Target, a carboxypeptidase regulatory-like domain-containing protein from Bordetella (possibly a single domain of it): MSSRFHQAKLACVAVAMLVASGAAWSQDGKPEVRTLGAISYVSGGVGHEEVTYMRSISSQYNLQLLFALSDGGAYVSDVDVRIKSESGQELMAVKSDGPMFYAKLPAGTYEVTATYGGKPQTRKATVADKGAASMKFSWAGPT

Starting design, a 68-residue helical minibinder: SELKRMKRKYKEYKKLYESGEFDEIFAKLLKKVIEEIEKPGLEDEEIKKLYKKLKLIIILYYFYKKNQ

The predicted pose of the binder on its target:
Amino acid sequence: MSSRFHQAKLACVAVAMLVASGAAWSQDGKPEVRTLGAISYVSGGVGHEEVTYMRSISSQYNLQLLFALSDGGAYVSDVDVRIKSESGQELMAVKSDGPMFYAKLPAGTYEVTATYGGKPQTRKATVADKGAASMKFSWAGPT
Amino acid sequence: SELKRMKRKYKEYKKLYESGEFDEIFAKLLKKVIEEIEKPGLEDEEIKKLYKKLKLIIILYYFYKKNQ
Repeated sequence: MSSRFHQAKLACVAVAMLVASGAAWSQDGKPEVRTLGAISYVSGGVGHEEVTYMRSISSQYNLQLLFALSDGGAYVSDVDVRIKSESGQELMAVKSDGPMFYAKLPAGTYEVTATYGGKPQTRKATVADKGAASMKFSWAGPT
Repeated sequence: SELKRMKRKYKEYKKLYESGEFDEIFAKLLKKVIEEIEKPGLEDEEIKKLYKKLKLIIILYYFYKKNQ
């Protein structure tokens, strides 16, 4: 009984250590987790390695945003992300490093504004301590 | 600063380009943008636009590969 549990724990630790060791060998492109008060966020998804990393940490974040063009579906980056509380208090205003943007917010309802090419889009997001609210923001492509 | 962070990411993307990751067409596009970035005398806003262009080409390449 305990040997199977110990093997599962050791396998999880070994996988975590291999991921960290793999990150050391391919540190180029690893998204950086940042903190603003009680909020943590990370943005990436520029290339295969970043997408894999973002997916590996996605369960730690209860707000998950994706940025793309509406026609053709190509992903975009350098999106201005502004998050306000339900009462209108600005909690963050940052620029995305890639097409994927994850944040861990206290449970509640927020106003999320994403701006690309000077064109803002605003949506409400309700997040809980468990699970994630996932949203895709899309803009018309170049003329 | 934003420019310093973008320059750090640029150096990472340049190394990715140099590793031979990209196919011929995308490598040629990236090379042209890298050459523009490396020119002397660019204003900060010009360099920022080029960094963003480089990033978008990389994003487009992986979108293209994913949809093959």

The site on the target was made mostly of loops. It took in an acidic stretch around D28 and E32, a segment from G45 to E50, a glycine-rich loop running from G72 toward D78, and D97 and P99. Nothing here was measured: all structures and binding outcomes came from a model. The starting design could not be placed on the target with confidence.

## Variant 1: position 12

The first substitution, E to S at position 12 in the binder's first helix, improved predicted binding. The binder now had a defined pose, with S12 just grazing the target's D28 and G29. So faint a contact was unlikely to supply much attraction. More plausibly, the glutamate had been repelled by the target's D28, and a small neutral side chain let the helix settle there. S12 was carried forward.

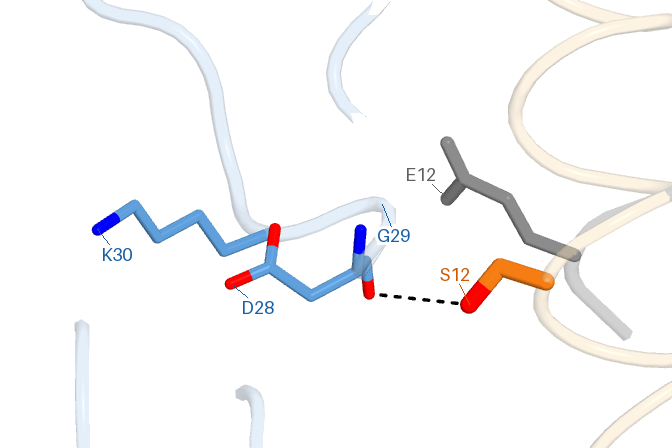
E to S at position 12 beside target D28, G29 and K30, with the old side chain gray, the new one orange and the target's residues blue. Only one of the repeated predictions is pictured each time, with dashes for its possible hydrogen bonds; the description keeps to bonds found in a majority of the models.

## Variant 2: position 62

With Y to Q at position 62, in the third helix, predicted binding was sharply reduced. The tyrosine had lain against the target's G47 and H48, and with glutamine the model found no reliable placement. Glycine leaves the backbone exposed for a flat ring to cover, and at this stage the design may have depended on that cover. Y62 stayed.

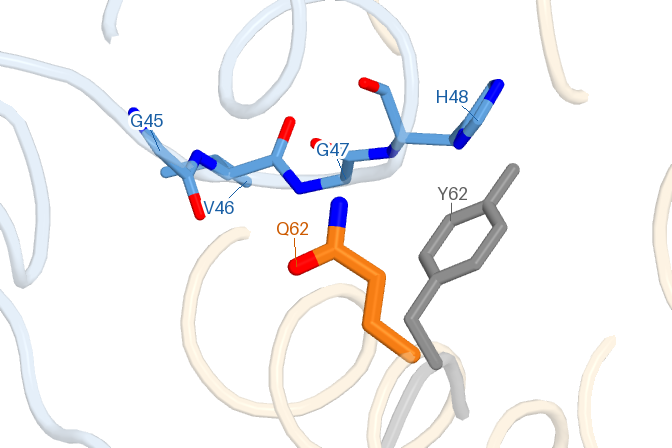
Y to Q at position 62, laid onto the earlier design's pose, with target G45, V46, G47 and H48.

## Variant 3: positions 8 and 9

This variant combined R to L at position 8 with K to I at position 9, and predicted binding was greatly reduced. In the first helix, R8 had formed a salt bridge with the target's E32. K9 had paired with the target's E50 and hydrogen-bonded to the backbone of its G29. Hydrocarbon side chains can do none of this, which probably explained why the pose became uncertain. The loss could not be assigned to either substitution alone, and both were dropped.

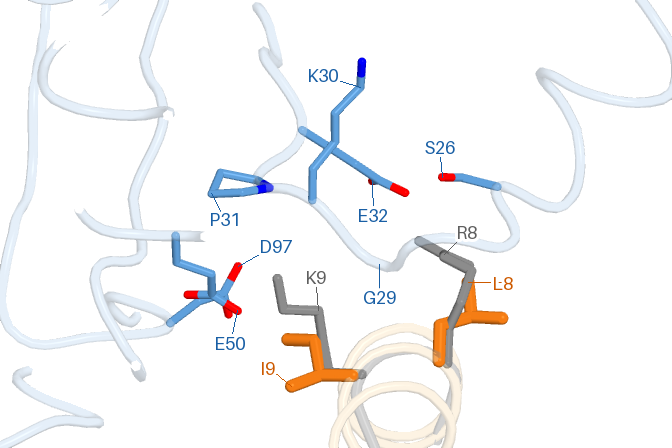
R to L at position 8 and K to I at position 9, laid onto the earlier design's pose, with target residues including G29, E32 and E50.

## Variant 4: positions 15 and 59

K to A at position 15, together with I to M at position 59, reduced predicted binding by a wide margin. The binder's K15, in the first helix, had made no persistent contact, while its I59, in the third, had nestled among the target's V46, Y75 and P99. The variant had no dependable pose. Flexible methionine may have filled that hydrophobic patch less well than a branched side chain, but the loss of positive charge near an acidic surface could also have mattered. Neither change was kept.

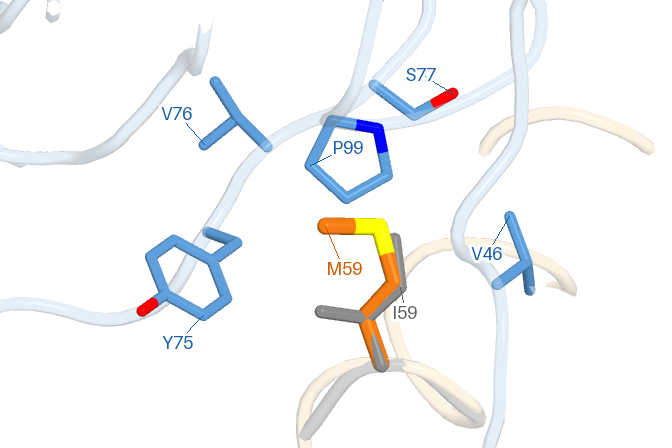
I to M at position 59, laid onto the earlier design's pose, with target V46, Y75, V76, S77 and P99.

## Variant 5: position 13

Predicted binding was much reduced by Y to I at position 13. This first-helix tyrosine had rested on the target's V46 and hydrogen-bonded to its E50. Isoleucine is hydrophobic but shorter, with neither ring nor hydroxyl, and the binder could no longer be placed reliably. This variant could not tell which feature mattered more. Y13 was retained.

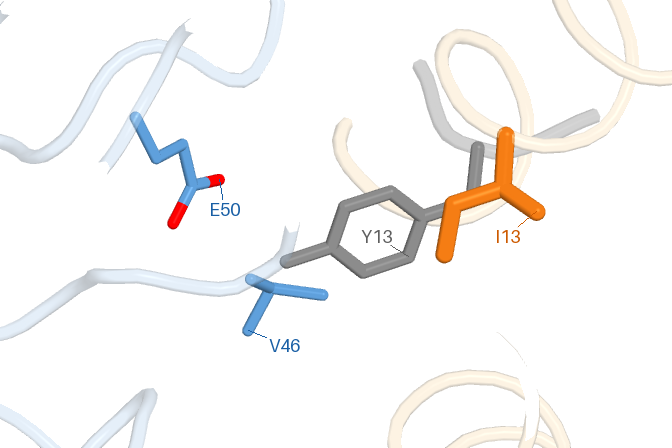
Y to I at position 13, with target V46 and E50.

## Variant 6: position 51

Changing Y to F at position 51, in the third helix, improved predicted binding. Neither residue made lasting contact with the target. Elsewhere, the binder's R8 came to lie against the target's Q27. The local contacts did not explain the gain, though an indirect effect on the packing of the binder's helices was possible. F51 joined S12 in the best design so far.

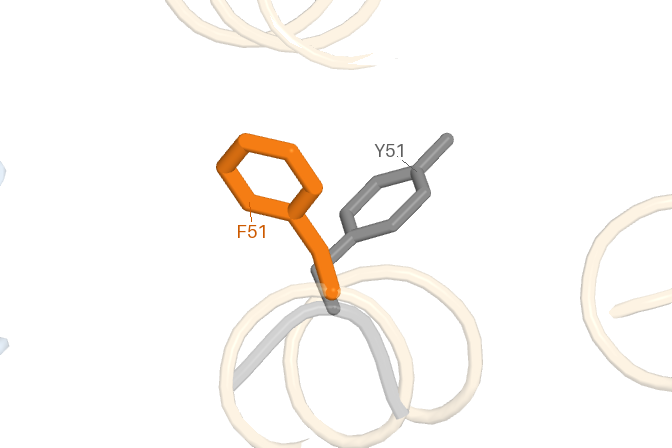
Y to F at position 51, with no target residue near enough to be drawn.

## Variant 7: position 66

After K to E at position 66, near the end of the third helix, predicted binding was essentially unchanged. The lysine had only brushed the target's Y75, and the glutamate made no regular contact. The binder's R8 also left the target's Q27, and its K9 lost its bonds to the target's G29 and E50. That these losses cost so little suggested that none of them was essential. The substitution was not adopted.

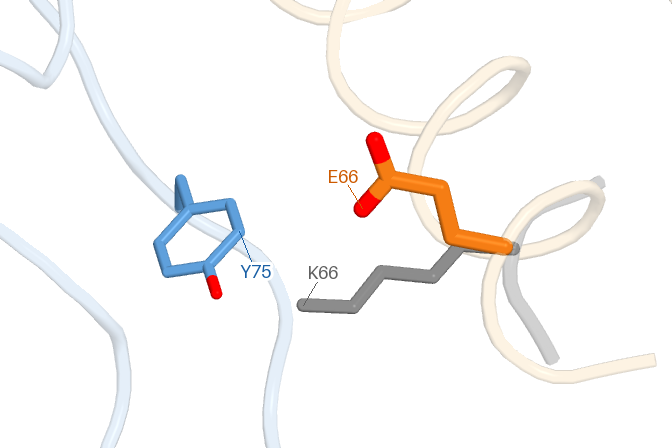
K to E at position 66, with target Y75.

## Variant 8: positions 13 and 62

Y to F at position 13 and Y to F at position 62 were made together, and predicted binding was strongly reduced. The binder's Y13 had lain against the target's V46 and E50, hydrogen-bonding to the latter, while its Y62 had covered the target's G47 and H48. Both rings remained, yet no trustworthy pose emerged. At least one hydroxyl seemed important, with that of Y13 the likelier because it had a bonding partner. Both tyrosines stayed.

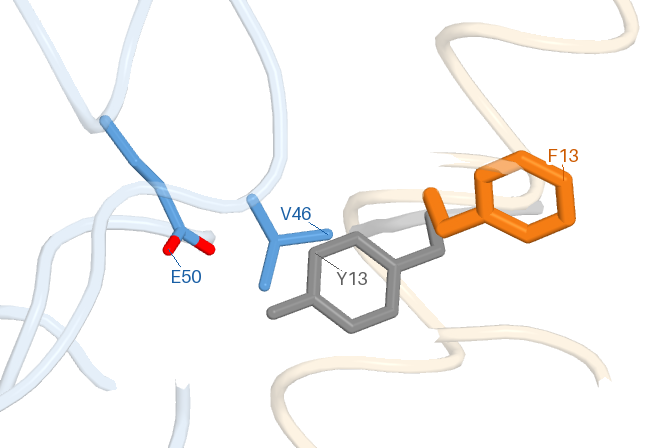
Y to F at position 13, laid onto the earlier design's pose, with target V46 and E50.

## Variant 9: position 13

On its own, Y to F at position 13 also left predicted binding greatly reduced. Phenylalanine could in principle still cover the target's V46, but it could not donate a hydrogen bond to the target's E50, and the pose again became uncertain. Since isoleucine and phenylalanine both lack the hydroxyl, that bond was the most likely requirement. This substitution was enough to account for the previous result, leaving the effect of F62 unknown. Y13 was kept.

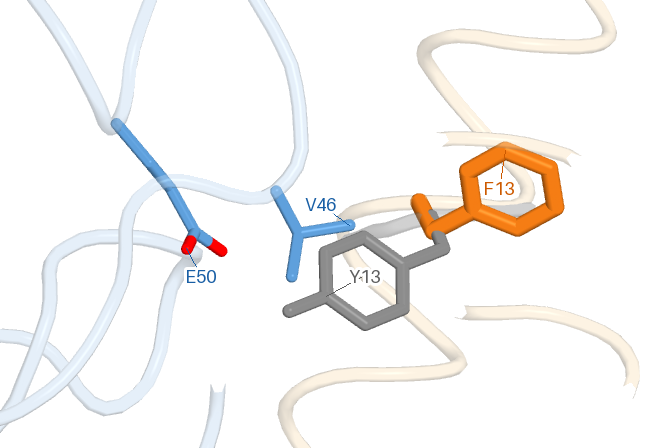
Y to F at position 13 alone, laid onto the earlier design's pose, with target V46 and E50.

## Variant 10: position 60

Next came L to R at position 60, in the third helix, which improved predicted binding. The leucine had made only glancing contact with the target's A74, and the arginine found no stable partner. The binder moved on the target, and its R8 left the target's Q27. These contacts did not account for the gain. Arginine may simply have suited an exposed position better, or added useful positive charge near an acidic site. R60 was carried forward with S12 and F51.

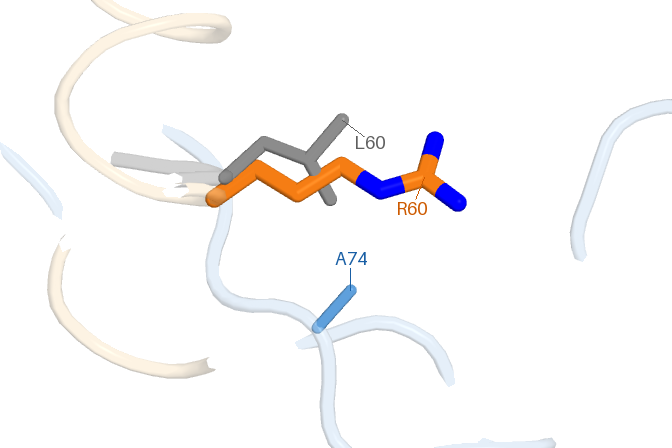
L to R at position 60, with target A74.

## Variant 11: position 55

A large reduction in predicted binding followed K to M at position 55. This third-helix lysine had lain along the target's V46, formed a salt bridge with its D78, and hydrogen-bonded to its S77 and the backbone of its D97. Methionine can mimic the hydrocarbon stem of lysine but not the charged tip. The model could not settle on a pose, suggesting that the amino group anchored the helix among these oxygen atoms. K55 stayed.

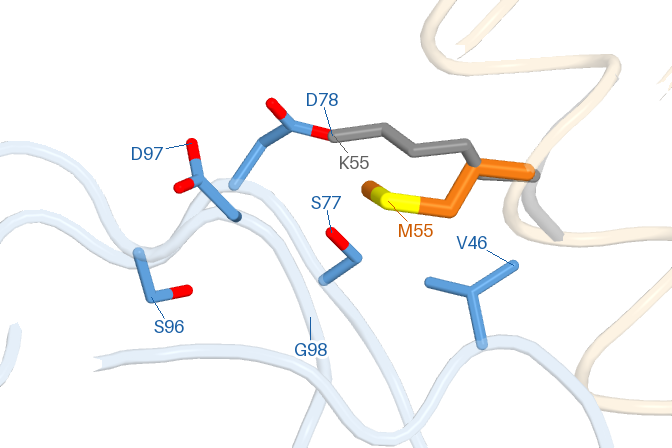
K to M at position 55, laid onto the earlier design's pose, with target residues including V46, S77, D78 and D97.

## Variant 12: position 5

R to K at position 5, in the first helix, reduced predicted binding. The arginine had bridged the target's E32 and D97 while lying against its R34, despite their like charges. Lysine kept the salt bridge to D97 and stayed close to the charge of R34, but lost the E32 bridge and the packing, and the binder shifted. Positive charge alone was apparently not enough. The broad, flat tip of arginine can span separate carboxylates and stack against another arginine, so it probably fitted better. R5 was retained.

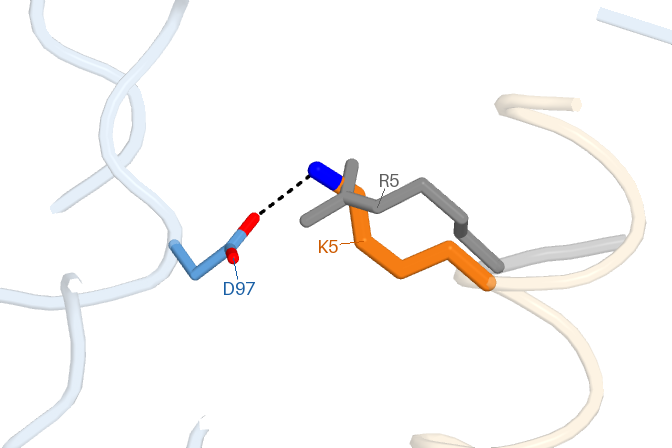
R to K at position 5, with the old binder laid onto the new pose and target D97 drawn.

## Variant 13: position 62

Y to Q at position 62 was tried again, now alongside F51 and R60, and predicted binding was about the same. The tyrosine had covered the target's G47 and H48, whereas glutamine lay against G47 and hydrogen-bonded to the backbone of G45 and G47. As the binder repositioned, its F63 reached the target's G72 and its K66 hydrogen-bonded to the target's Y75.

The substitution that had been so costly in variant 2 was therefore neutral here. The intervening changes may have made the design secure enough to trade ring packing for backbone hydrogen bonds. With no gain, Y62 stayed.

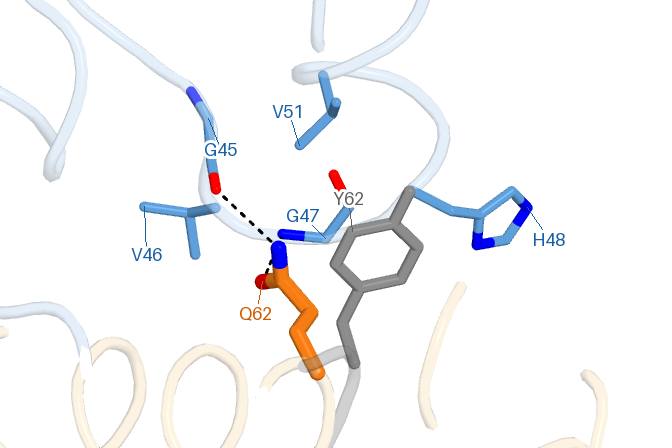
Y to Q at position 62, with target G45, V46, G47, H48 and V51.

## Variant 14: position 62

Predicted binding was likewise unchanged with Y to T at position 62. Threonine gave up the tyrosine's contact with the target's H48, but still touched G47 and hydrogen-bonded to its backbone. In the adjusted pose, the binder's F63 met the target's V51 and P99, while its Y13 no longer lay against the target's E50. In this background, a smaller polar residue could apparently stand in for the ring, with help from its neighbor. T62 was not taken forward.

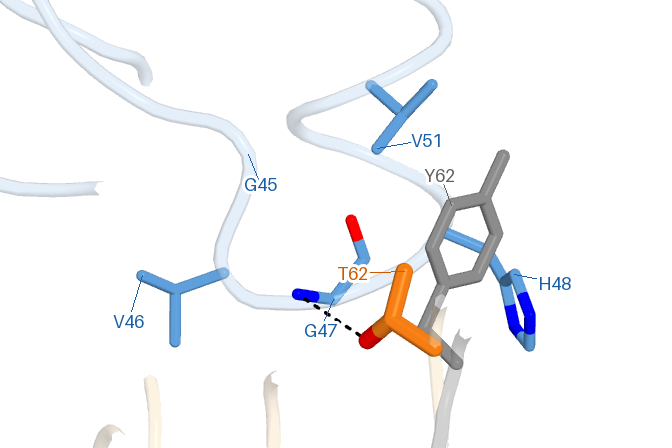
Y to T at position 62, with the old binder laid onto the new pose and target G45, V46, G47, H48 and V51 drawn.

## Variant 15: positions 59 and 63

Pairing I to L at position 59 with F to W at position 63, one turn apart on the third helix, improved predicted binding. Leucine kept the isoleucine's contacts with the target's V46, Y75 and P99, and added V76. The phenylalanine had leaned on the target's Y75, whereas tryptophan lay across its G73 and A74 and hydrogen-bonded to the backbone of G72. The binder's position also changed.

Leucine may have filled the hydrophobic patch more fully, and tryptophan offered both a broad face and a ring NH to a loop with exposed backbone. Their separate contributions were not tested. Both entered the best design so far.

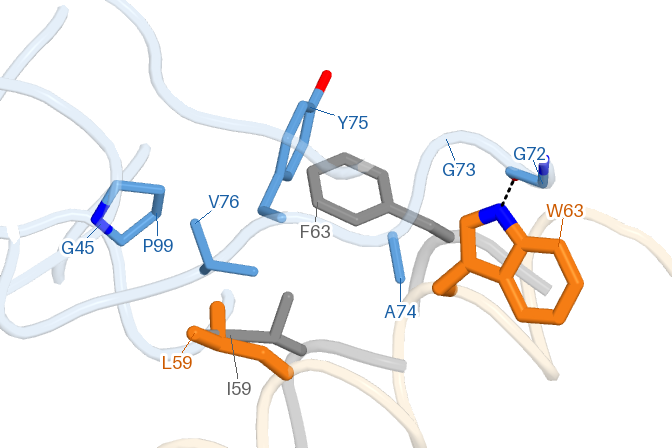
I to L at position 59 and F to W at position 63, with target residues including G72, G73, A74, Y75, V76 and P99.

## Variant 16: position 4

K to R at position 4, early in the first helix, left predicted binding effectively unchanged. Neither side chain engaged the target consistently. Unlike at neighboring position 5, there seemed to be no partner to distinguish one basic residue from the other. K4 remained.

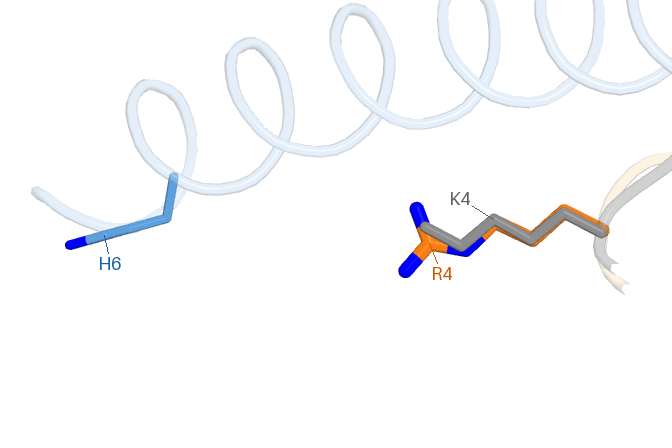
K to R at position 4, with target H6.

## Variant 17: position 52

With K to Y at position 52, in the third helix, predicted binding showed no real change. Both residues lay against the target's D78. The tyrosine added a hydrogen bond to the target's Y116, but the binder's L56 lost touch with the target's V76. The gain and loss may have offset each other, and K52 was kept.

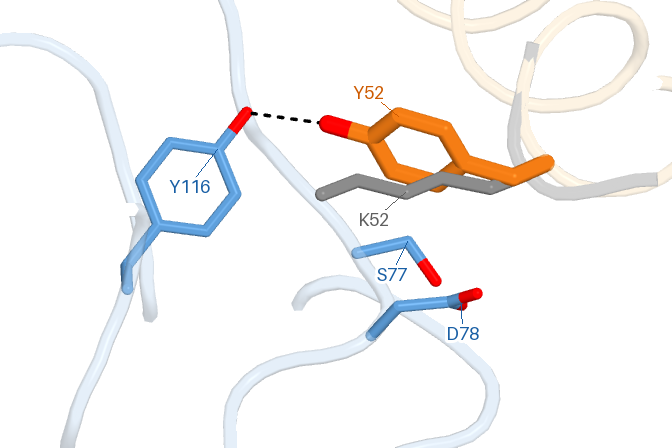
K to Y at position 52, with target S77, D78 and Y116.

## The resulting design

The best design overall was variant 15: SELKRMKRKYKSYKKLYESGEFDEIFAKLLKKVIEEIEKPGLEDEEIKKLFKKLKLIILRYYWYKKNQ

It differed from the start by S12, F51, L59, R60 and W63. Its predicted binding was greatly improved, and its interface was modelled with confidence.

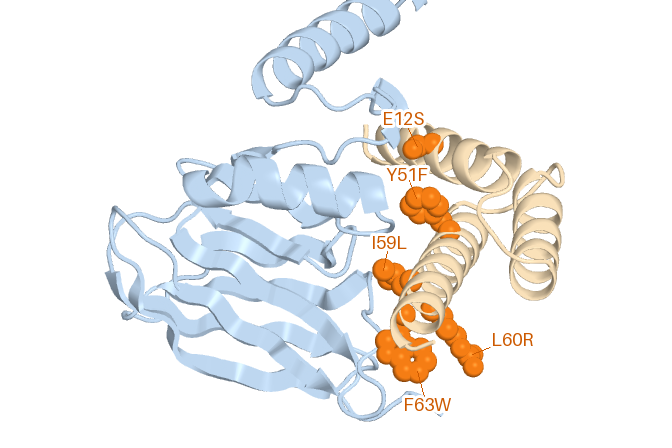
The whole final complex, with the target pale blue, the binder pale orange and the side chains that differ from the start as orange spheres.

## What the predictions favored

On the binder's first helix, the predictions favored basic residues facing the target's acids. R5 paired with the target's D97 and R8 with its E32, while K9 lay against D97 and K15 paired with D28 in the final model. The binder's E2 met the target's R34. Position 5 preferred arginine to lysine, position 12 did better with serine than glutamate, and position 13 called for tyrosine, with its hydroxyl directed at the target's E50.

On the third helix, they favored K55 reaching the target's D78 and D97 backbone, beside a hydrophobic group of L56, I58 and L59 covering the target's V46, Y75, V76 and P99. W63, favored together with L59, lay along the target's G72 to A74 loop. Position 62 accepted tyrosine throughout, but a smaller polar residue was tolerated only in the later background. F51 and R60 helped without steady target contacts.

The changes to avoid were removing the Y13 hydroxyl, neutralizing K55, making positions 8 and 9 hydrophobic together, and combining A15 with M59. An acid at position 12, beside the target's D28, was also disfavored.